# Designing an antibody Fv against a FeoA family protein

The target was a FeoA family protein from Dethiosulfovibrio.

Target sequence: MQNSRSMSICPSGTKGLVLVIDGGNCMRNRLADMGVFPGALVEVLRNEGGPVLLKVGSGRLALGRQMAERIMIA

Starting Fv, with each chain numbered sequentially: VH: EVQLVQSGAEVKKPGESLRISCKGSGYSLTSSLIEWVRQMPGKGLEWMGDINMGSGSTTYSPSFQGHVTISADKSISTAYLQWSSLKASDTAMYYCARDSVRYFDGFAYWGQGTLVTVSS VL: DIVMTQTPLSLPVTPGEPASISCKSSQSLFLFPEMEDVLTWYLQKPGQSPQLLIYWNDKRASGVPDRFSGSGSGTDFTLKISRVEAEDVGVYYCQNFFLTPLTFGQGTKLEIK

Here is the predicted structure of the unmutated complex.
Amino acid sequence: MQNSRSMSICPSGTKGLVLVIDGGNCMRNRLADMGVFPGALVEVLRNEGGPVLLKVGSGRLALGRQMAERIMIA
Amino acid sequence: EVQLVQSGAEVKKPGESLRISCKGSGYSLTSSLIEWVRQMPGKGLEWMGDINMGSGSTTYSPSFQGHVTISADKSISTAYLQWSSLKASDTAMYYCARDSVRYFDGFAYWGQGTLVTVSS
Amino acid sequence: DIVMTQTPLSLPVTPGEPASISCKSSQSLFLFPEMEDVLTWYLQKPGQSPQLLIYWNDKRASGVPDRFSGSGSGTDFTLKISRVEAEDVGVYYCQNFFLTPLTFGQGTKLEIK
């Protein structure tokens, strides 16, 4: 469906809403502690083959590509 | 080659405004974040914030939020750091830096620094 | 904010001897599940801009001699210089490159005694 896609394929500049995090409770809790949870508004600042740089709230963080693969964005 | 060239040293008085610049060259900056770092005399390095040269999106260290403004002019590959009203405590060396986008390798490229002196 | 704590803050060394600098972070810098630590090391020689030494905890930047190595994981990191040379004098900084603010350690001043 075209309403969601993995963060790992979102090009630089994508702004969207986190829909689902496909992972265990540890991963979801760590992401939530950094502000990444279903309903959060995020901006993919850079996705150029290395870690994904993500803006959330007033900060930004680096995400490994495998972690980014598990985050669905609308 | 990738270069970051900063504007020259500044001597200012308290209350004056100032904008210093960091011009990138040697490649496209559309995916780059230009980072600003302060070093007060005799002190360590402090990350101030950055700007995404493609989108204009800024991120500030809480210590500098509201005290400086980071901006850019993409057409000339230049980032700016500015103060509306300088204080003596703003006396410091200011660096710009960026990573190599491909390798995510920390601040691989640094400008030469801009010394800002604020005194009456 | 992730606090980066370096020890020692001052490191006098005899030329030819090894040196070791510790950096501890208040939070993990580990990219699970990629199993990589997003920690950088810099050297600022007297009168110069900082220069990148080590990125991703253990990868040497271009042109950095192999006497420099990084190790550790999670929250505990070490920079080692196998044999200190006179040109290694300066202040060494670790940095959190994982999550903003991208905080630096306090610096470790390496001097020849």
């Amino acid at each position: 469906m075209q309403n969601s896609r993995s963060m790992s394929i979102c090009p630089s500049g994508t702004k969207g809403l986190v829909l689902v995090i496909d992972g265990g409770n540890c991963m979801r809790n760590r992401l939530a502690d950094m502000g990444v949870f279903p309903g959060a508004l995020v901006e993919v600042l850079r996705n150029e083959g290395g870690p994904v740089l993500l803006k959330v709230g007033s900060g930004r963080l680096a995400l490994g590509r495998q972690m980014a693969e598990r985050i669905m964005i609308a | 080659e990738v270069q970051l060239v900063q504007s020259g040293a500044e001597v200012k008085k308290p209350g004056e405004s100032l904008r210093i610049s960091c011009k990138g060259s040697g490649y496209s900056l559309t995916s780059s974040l230009i980072e600003w770092v302060r070093q007060m005399p005799g002190k360590g390095l402090e990350w101030m914030g950055d700007i995404n040269m493609g989108s204009g999106s800024t991120t500030y260290s809480p210590s500098f939020q509201g005290h400086v403004t980071i901006s850019a002019d993409k057409s000339i590959s230049t980032a700016y750091l500015q103060w509306s009203s300088l204080k003596a405590s703003d006396t410091a060396m200011y660096y710009c830096a960026r990573d190599s986008v491909r390798y995510f390798d920390g601040f691989a490229y640094w400008g030469q620094g801009t010394l800002v002196t604020v005194s009456s | 904010d992730i606090v980066m704590t370096q020890t020692p803050l001052s490191l006098p060394v005899t030329p030819g001897e090894p040196a070791s600098i510790s950096c501890k972070s208040s939070q993990s810098l580990f990219l699970f599940p990629e199993m990589e630590d997003v920690l950088t090391w810099y050297l600022q020689k007297p009168g110069q801009s900082p220069q990148l030494l080590i990125y991703w905890n253990d990868k040497r930047a271009s042109g950095v001699p192999d006497r420099f190595s990084g190790s550790g994981s999670g929250t505990d990191f070490t920079l080692k210089i196998s044999r200190v040379e006179a040109e290694d004098v300066g202040v060494y900084y670790c940095q959190n490159f994982f999550l903003t603010p991208l905080t630096f350690g306090q610096g470790t001043k390496l001097e020849i005694k």

All structures and all gains, losses and ties in affinity described here were computed, not measured.

## The light-chain loops and their heavy-chain neighbours

The first design paired heavy-chain E35D with light-chain L31M. The glutamate had formed a salt bridge with target R60, and the leucine had rested against target L63. Predicted affinity fell. Both contacts survived, so the contacts alone did not explain the loss.

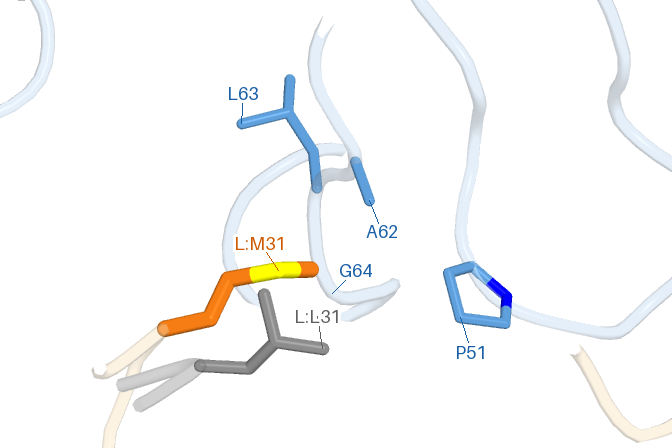
Light-chain L31M beside target P51, A62, L63 and G64, with the old side chain gray, the new one orange and target residues blue. Dashes in these pictures mark polar contacts in a single prediction; some don't hold up in repeat predictions, and the text doesn't count them.

Light-chain L31M, at the contact with target L63, was next combined with heavy-chain S57I, where the serine had grazed target E43, L45 and K55. This design came out far behind in the prediction and could not be placed reliably on the target. A branched hydrocarbon may have suited those partly charged surroundings poorly.

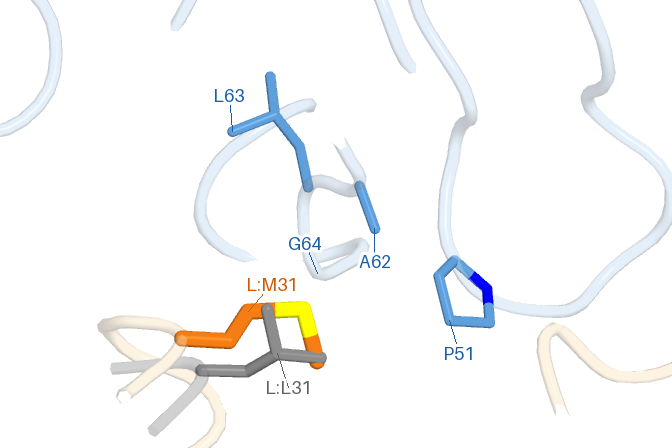
Light-chain L31M near target P51, A62, L63 and G64.

Light-chain S28D and E34L altered CDR-L1. The serine had only brushed target R30, while the glutamate had contacted target G64 and Q66 and hydrogen-bonded to the backbone of R65 and Q66. The pair was expected to reduce affinity sharply, and no dependable complex emerged. Leucine cannot make those side-chain hydrogen bonds, which plausibly contributed.

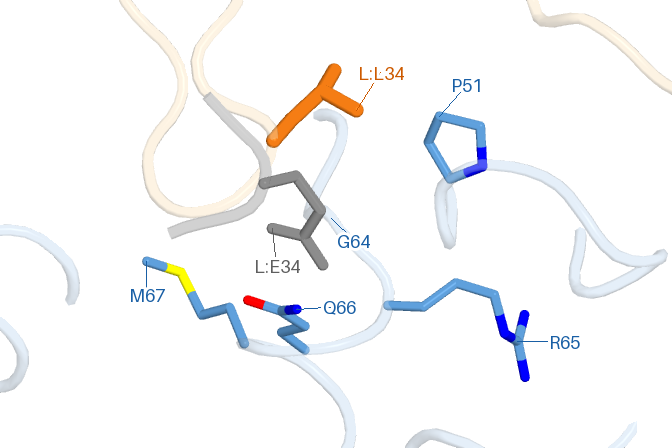
Light-chain E34L with target G64, R65, Q66 and M67.

In CDR-L3, light-chain T100I came with L102S. The threonine had lain against target R60, bonding to its backbone through both main chain and side chain, whereas the leucine had scarcely reached it. Predicted affinity fell steeply, leaving the binding mode uncertain. Isoleucine keeps threonine's branching but lacks its hydroxyl, a possible cause.

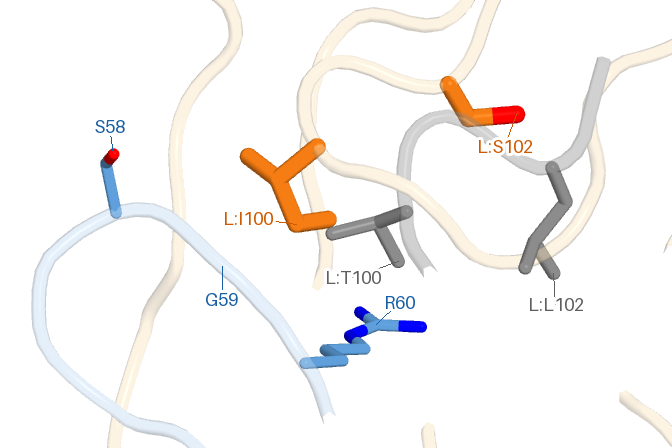
Light-chain T100I and L102S beside target S58, G59 and R60.

Heavy-chain T59W was then tried with light-chain F98M. The threonine had sat against target G59, and the phenylalanine had touched target M34 and A62, sharing a backbone hydrogen bond with the latter. The design was expected to be a much weaker binder and had no convincing placement. Tryptophan may have been too bulky so near the target backbone.

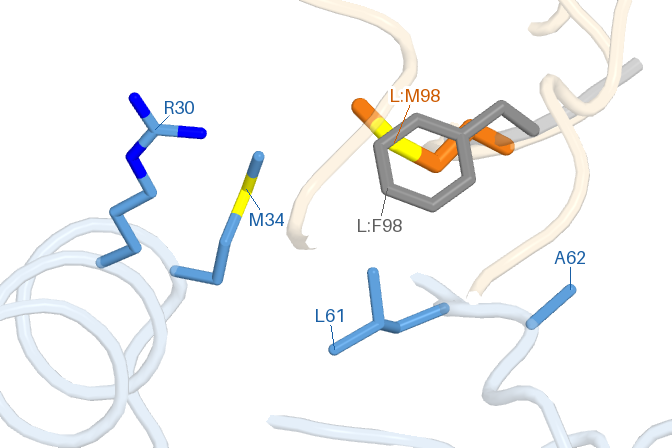
Light-chain F98M among target R30, M34, L61 and A62.

Light-chain F98L changed the same contact with target M34 and A62, alongside heavy-chain D99L at a salt bridge to target R46. The combination was predicted to be very harmful. With no trustworthy model of the complex, the loss could not be traced to either site.

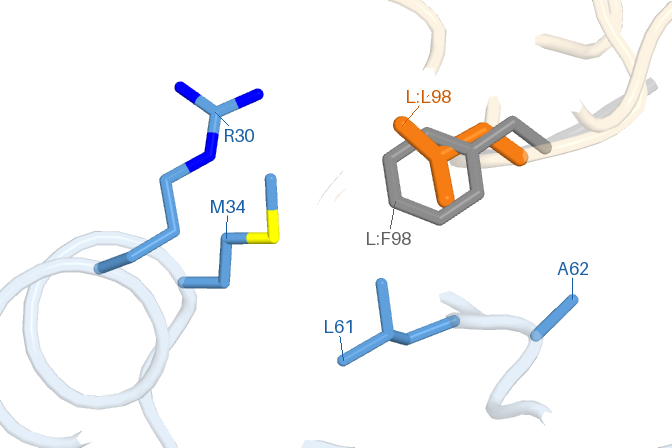
Light-chain F98L with target R30, M34, L61 and A62.

Light-chain P33G and L99M replaced a proline touching target Q66 and a leucine touching target L61. This design came out ahead in the prediction and became the parent sequence. The methionine reached target M34 as well as L61, the glycine only skimmed target G64, Q66 and M67, and light-chain L31 gained contact with target A62. A more flexible CDR-L1 and a longer side chain may both have improved the fit.

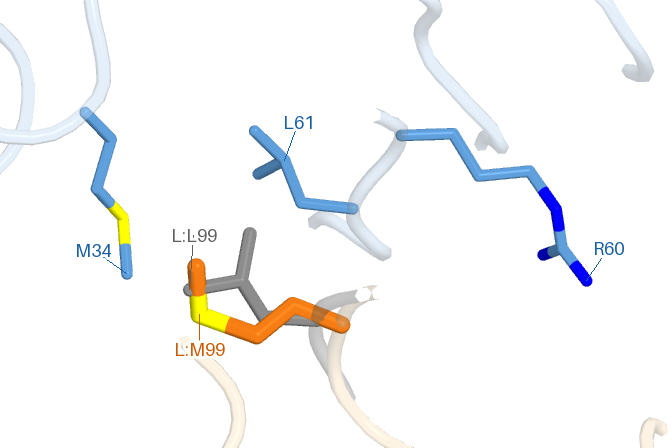
Light-chain L99M beside target M34, R60 and L61.

On this parent, heavy-chain D99L was paired with light-chain F32P. The aspartate had bridged to target R46, while the phenylalanine had nestled against target R30, L31 and M67 and made a backbone hydrogen bond to G64. The pair was predicted to be harmless, but no better, and was not kept. Leucine still touched target R46 and proline retained R30 and M67, but the salt bridge, the G64 bond and the L31 contact disappeared, as did packing between heavy-chain S31 and target E48. New hydrogen bonds, from heavy-chain S57 to target E43 and from the heavy-chain S100 backbone to target R46, may have compensated.

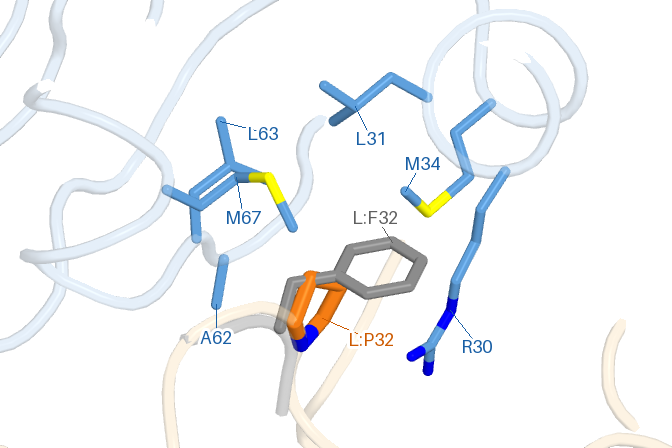
Light-chain F32P near target R30, L31, L63 and M67.

## Around target G59 to M67

Heavy-chain T59S and light-chain T100Q changed the threonines that met target G59 and R60, respectively. Predicted affinity dropped greatly, and the Fv's position became uncertain. Glutamine is polar but probably too long to reproduce threonine's close bond to the target backbone.

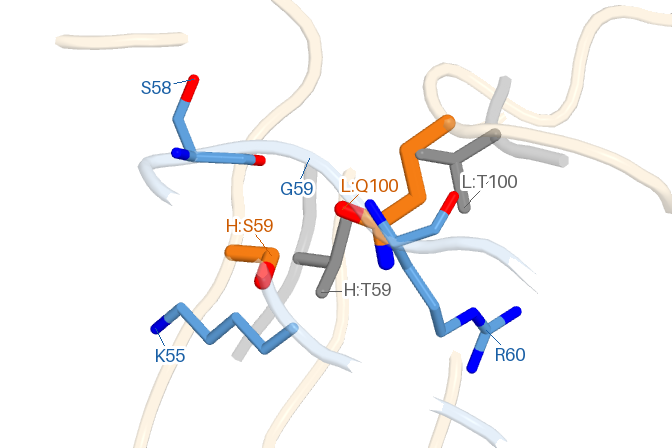
Light-chain T100Q and heavy-chain T59S with target K55, S58, G59 and R60.

Light-chain T100Q, at the target R60 contact, appeared again with heavy-chain F104S, whose ring had covered target P51, L53 and A62. The prediction put this design far behind, without a credible complex. Serine would leave that hydrophobic patch largely uncovered. Every replacement of light-chain T100 had now accompanied a large loss, though always with a second substitution.

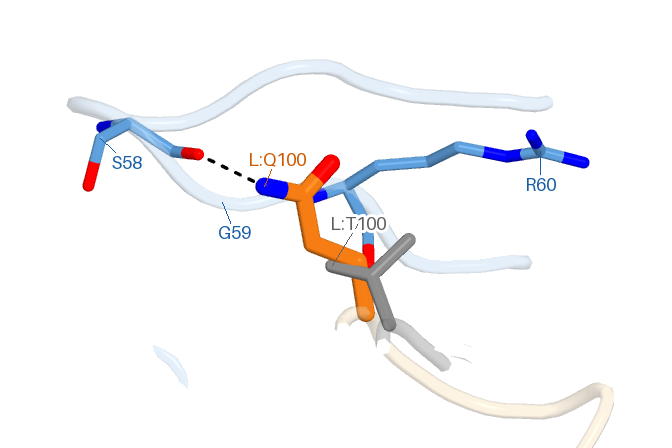
Light-chain T100Q beside target S58, G59 and R60.

Light-chain F32L and F98L exchanged two rings for leucines. The first had contacted target R30, L31 and M67, the second target M34, and their backbones had bonded to target G64 and A62, respectively. The pair was expected to enhance affinity and gave the next parent sequence. Light-chain L32 kept its predecessor's contacts and added target L63, while light-chain L98 lost the M34 contact but kept its backbone bond. Leucine may have fitted this hydrophobic surface more snugly. Both F98L and heavy-chain D99L had now been tolerated, suggesting that their earlier joint loss depended on the pairing or the parent.

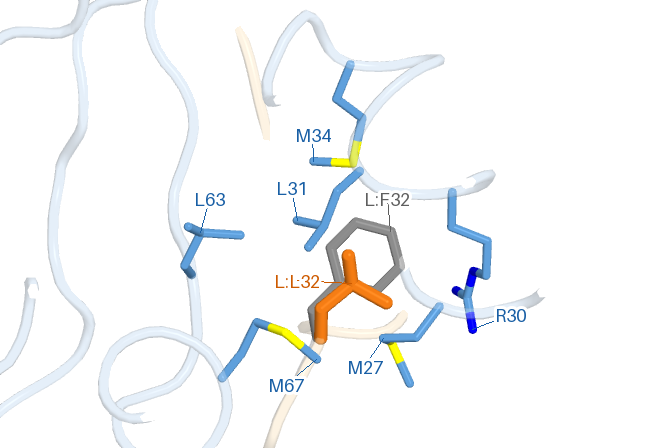
Light-chain F32L among target R30, L31, M34, L63 and M67.

## The heavy-chain loops and target E43 to R60

Heavy-chain N52D was combined with light-chain M35G. The asparagine had hydrogen-bonded to the backbone of target L45, and the methionine had made no lasting contact. The design was expected to be a weaker binder. Aspartate formed a salt bridge with target R46 in place of the backbone bond, and heavy-chain V101 lost touch with target R46 and E48. The new charge pair apparently did not repay those losses.

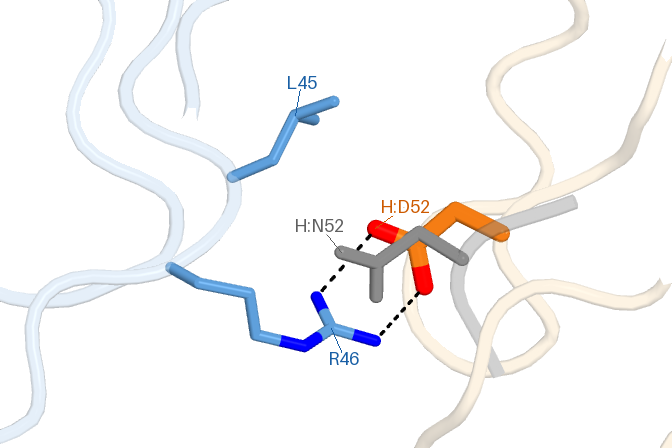
Heavy-chain N52D beside target L45 and R46.

Heavy-chain T58I and R102K changed a threonine bonded through its backbone to target K55 and an arginine with no persistent target contact. Predicted affinity was essentially unchanged, and the parent stayed. The K55 bond remained, lysine stayed clear of the target, and the heavy-chain S31 backbone gained a bond to target R46. Neither original side chain seemed to contribute much.

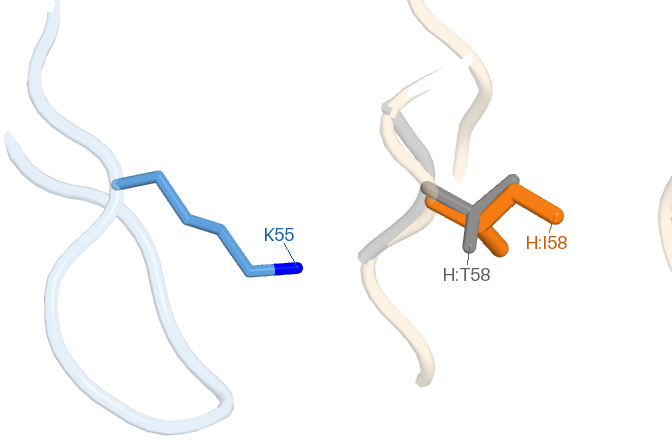
Heavy-chain T58I next to target K55.

Heavy-chain D50W and V101Q replaced an aspartate salt-bridged to target R60 and a valine lying against target R46 and E48. They were predicted to be very harmful. Tryptophan touched target L45 and R60 without any charge pairing, and glutamine hardly reached R46 and E48. Both losses probably mattered.

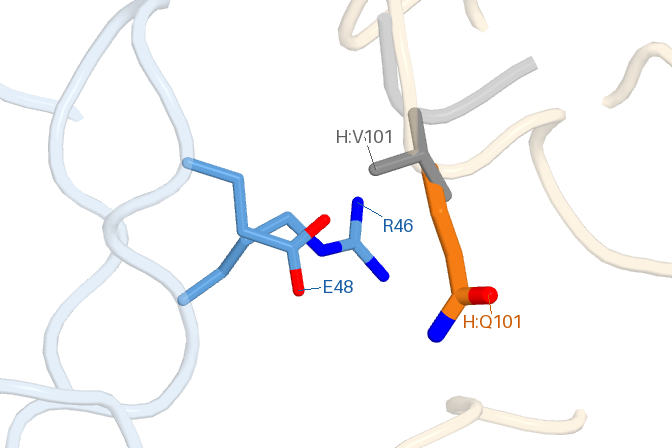
Heavy-chain V101Q near target R46 and E48.

Heavy-chain D50Y, at the same bridge to target R60, was tried with heavy-chain T59Q, at the target G59 contact. This design came out behind in the prediction. Tyrosine contacted target L45 and R60, while glutamine touched target K55 and G59 and bonded to the backbone of S58, G59 and R60. These additions seemingly could not make up for the missing salt bridge.

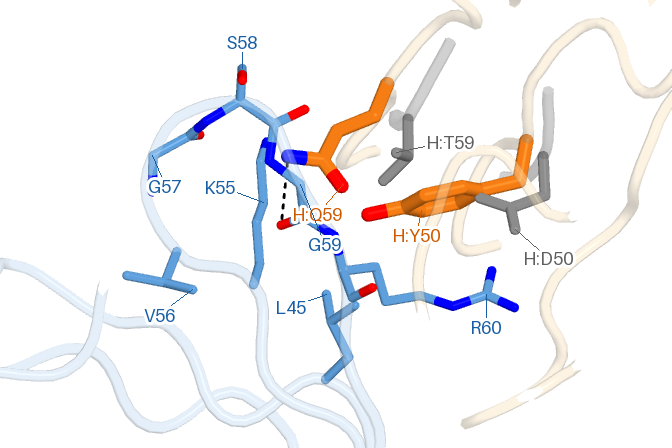
Heavy-chain T59Q and D50Y with target L45, K55, S58, G59 and R60.

Heavy-chain S57N and V101F altered a serine hydrogen-bonded to target E43 and the valine against target R46 and E48. Predicted affinity fell. Asparagine preserved the E43 bond, but phenylalanine found no stable contact, and heavy-chain N52 lost its bond to target L45. As with glutamine, the larger side chain perhaps could not occupy valine's place.

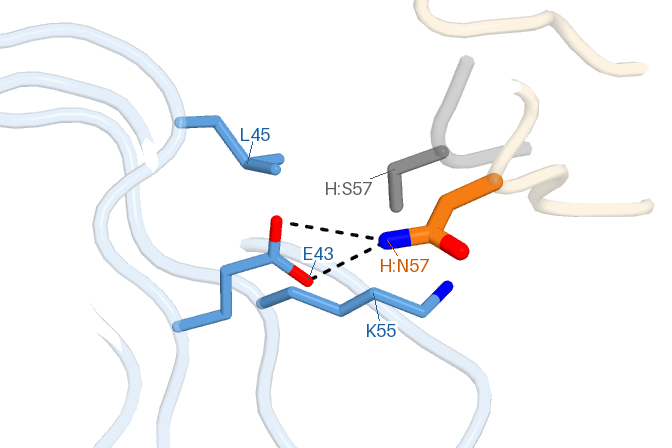
Heavy-chain S57N beside target E43, L45 and K55.

## What the target wants from a binder

The best design carried light-chain F32L, P33G, F98L and L99M with an unchanged heavy chain. It was expected to be a much stronger binder than the starting Fv, and its interface was modelled with confidence.

Final sequence: VH: EVQLVQSGAEVKKPGESLRISCKGSGYSLTSSLIEWVRQMPGKGLEWMGDINMGSGSTTYSPSFQGHVTISADKSISTAYLQWSSLKASDTAMYYCARDSVRYFDGFAYWGQGTLVTVSS VL: DIVMTQTPLSLPVTPGEPASISCKSSQSLFLLGEMEDVLTWYLQKPGQSPQLLIYWNDKRASGVPDRFSGSGSGTDFTLKISRVEAEDVGVYYCQNFLMTPLTFGQGTKLEIK

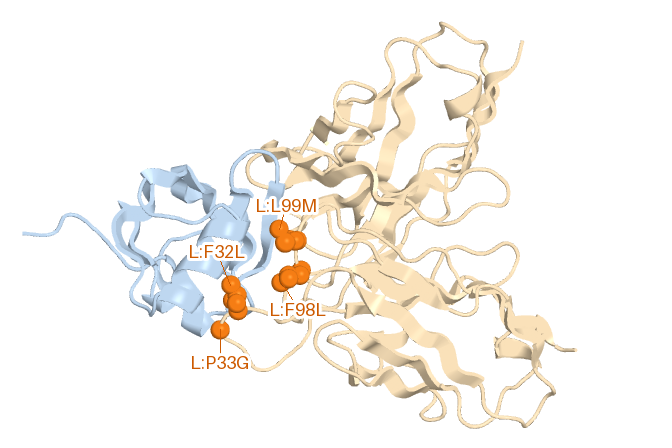
The whole final complex, with the target pale blue, the binder pale orange and the side chains that differ from the start as orange spheres.

The predictions favored aliphatic side chains against the hydrophobic surface around target L31, L61, L63 and M67: leucine at light-chain 31 and 32 and methionine at 99, supported by glycine at 33 and leucine at 98. Backbone bonds from light-chain 32, 98 and 100 held target G64, A62 and R60. Since substitutions came in pairs, individual preferences remain inferences.

Around target R60, the predictions favored acidic heavy-chain E35 and D50 and the small, hydroxyl-bearing light-chain T100. They also favored keeping heavy-chain N52 for the target L45 backbone, compact heavy-chain V101 against target R46 and E48, and hydrophobic heavy-chain F104 over target P51, L53 and A62. Heavy-chain 58 and 102 were tolerant, and the heavy-chain D99 salt bridge was dispensable in one setting.

The changes to avoid, on these predictions, were aromatics at heavy-chain 50, larger residues at heavy-chain 101, replacing light-chain T100, and trading a bond to the target backbone for a new charge pair.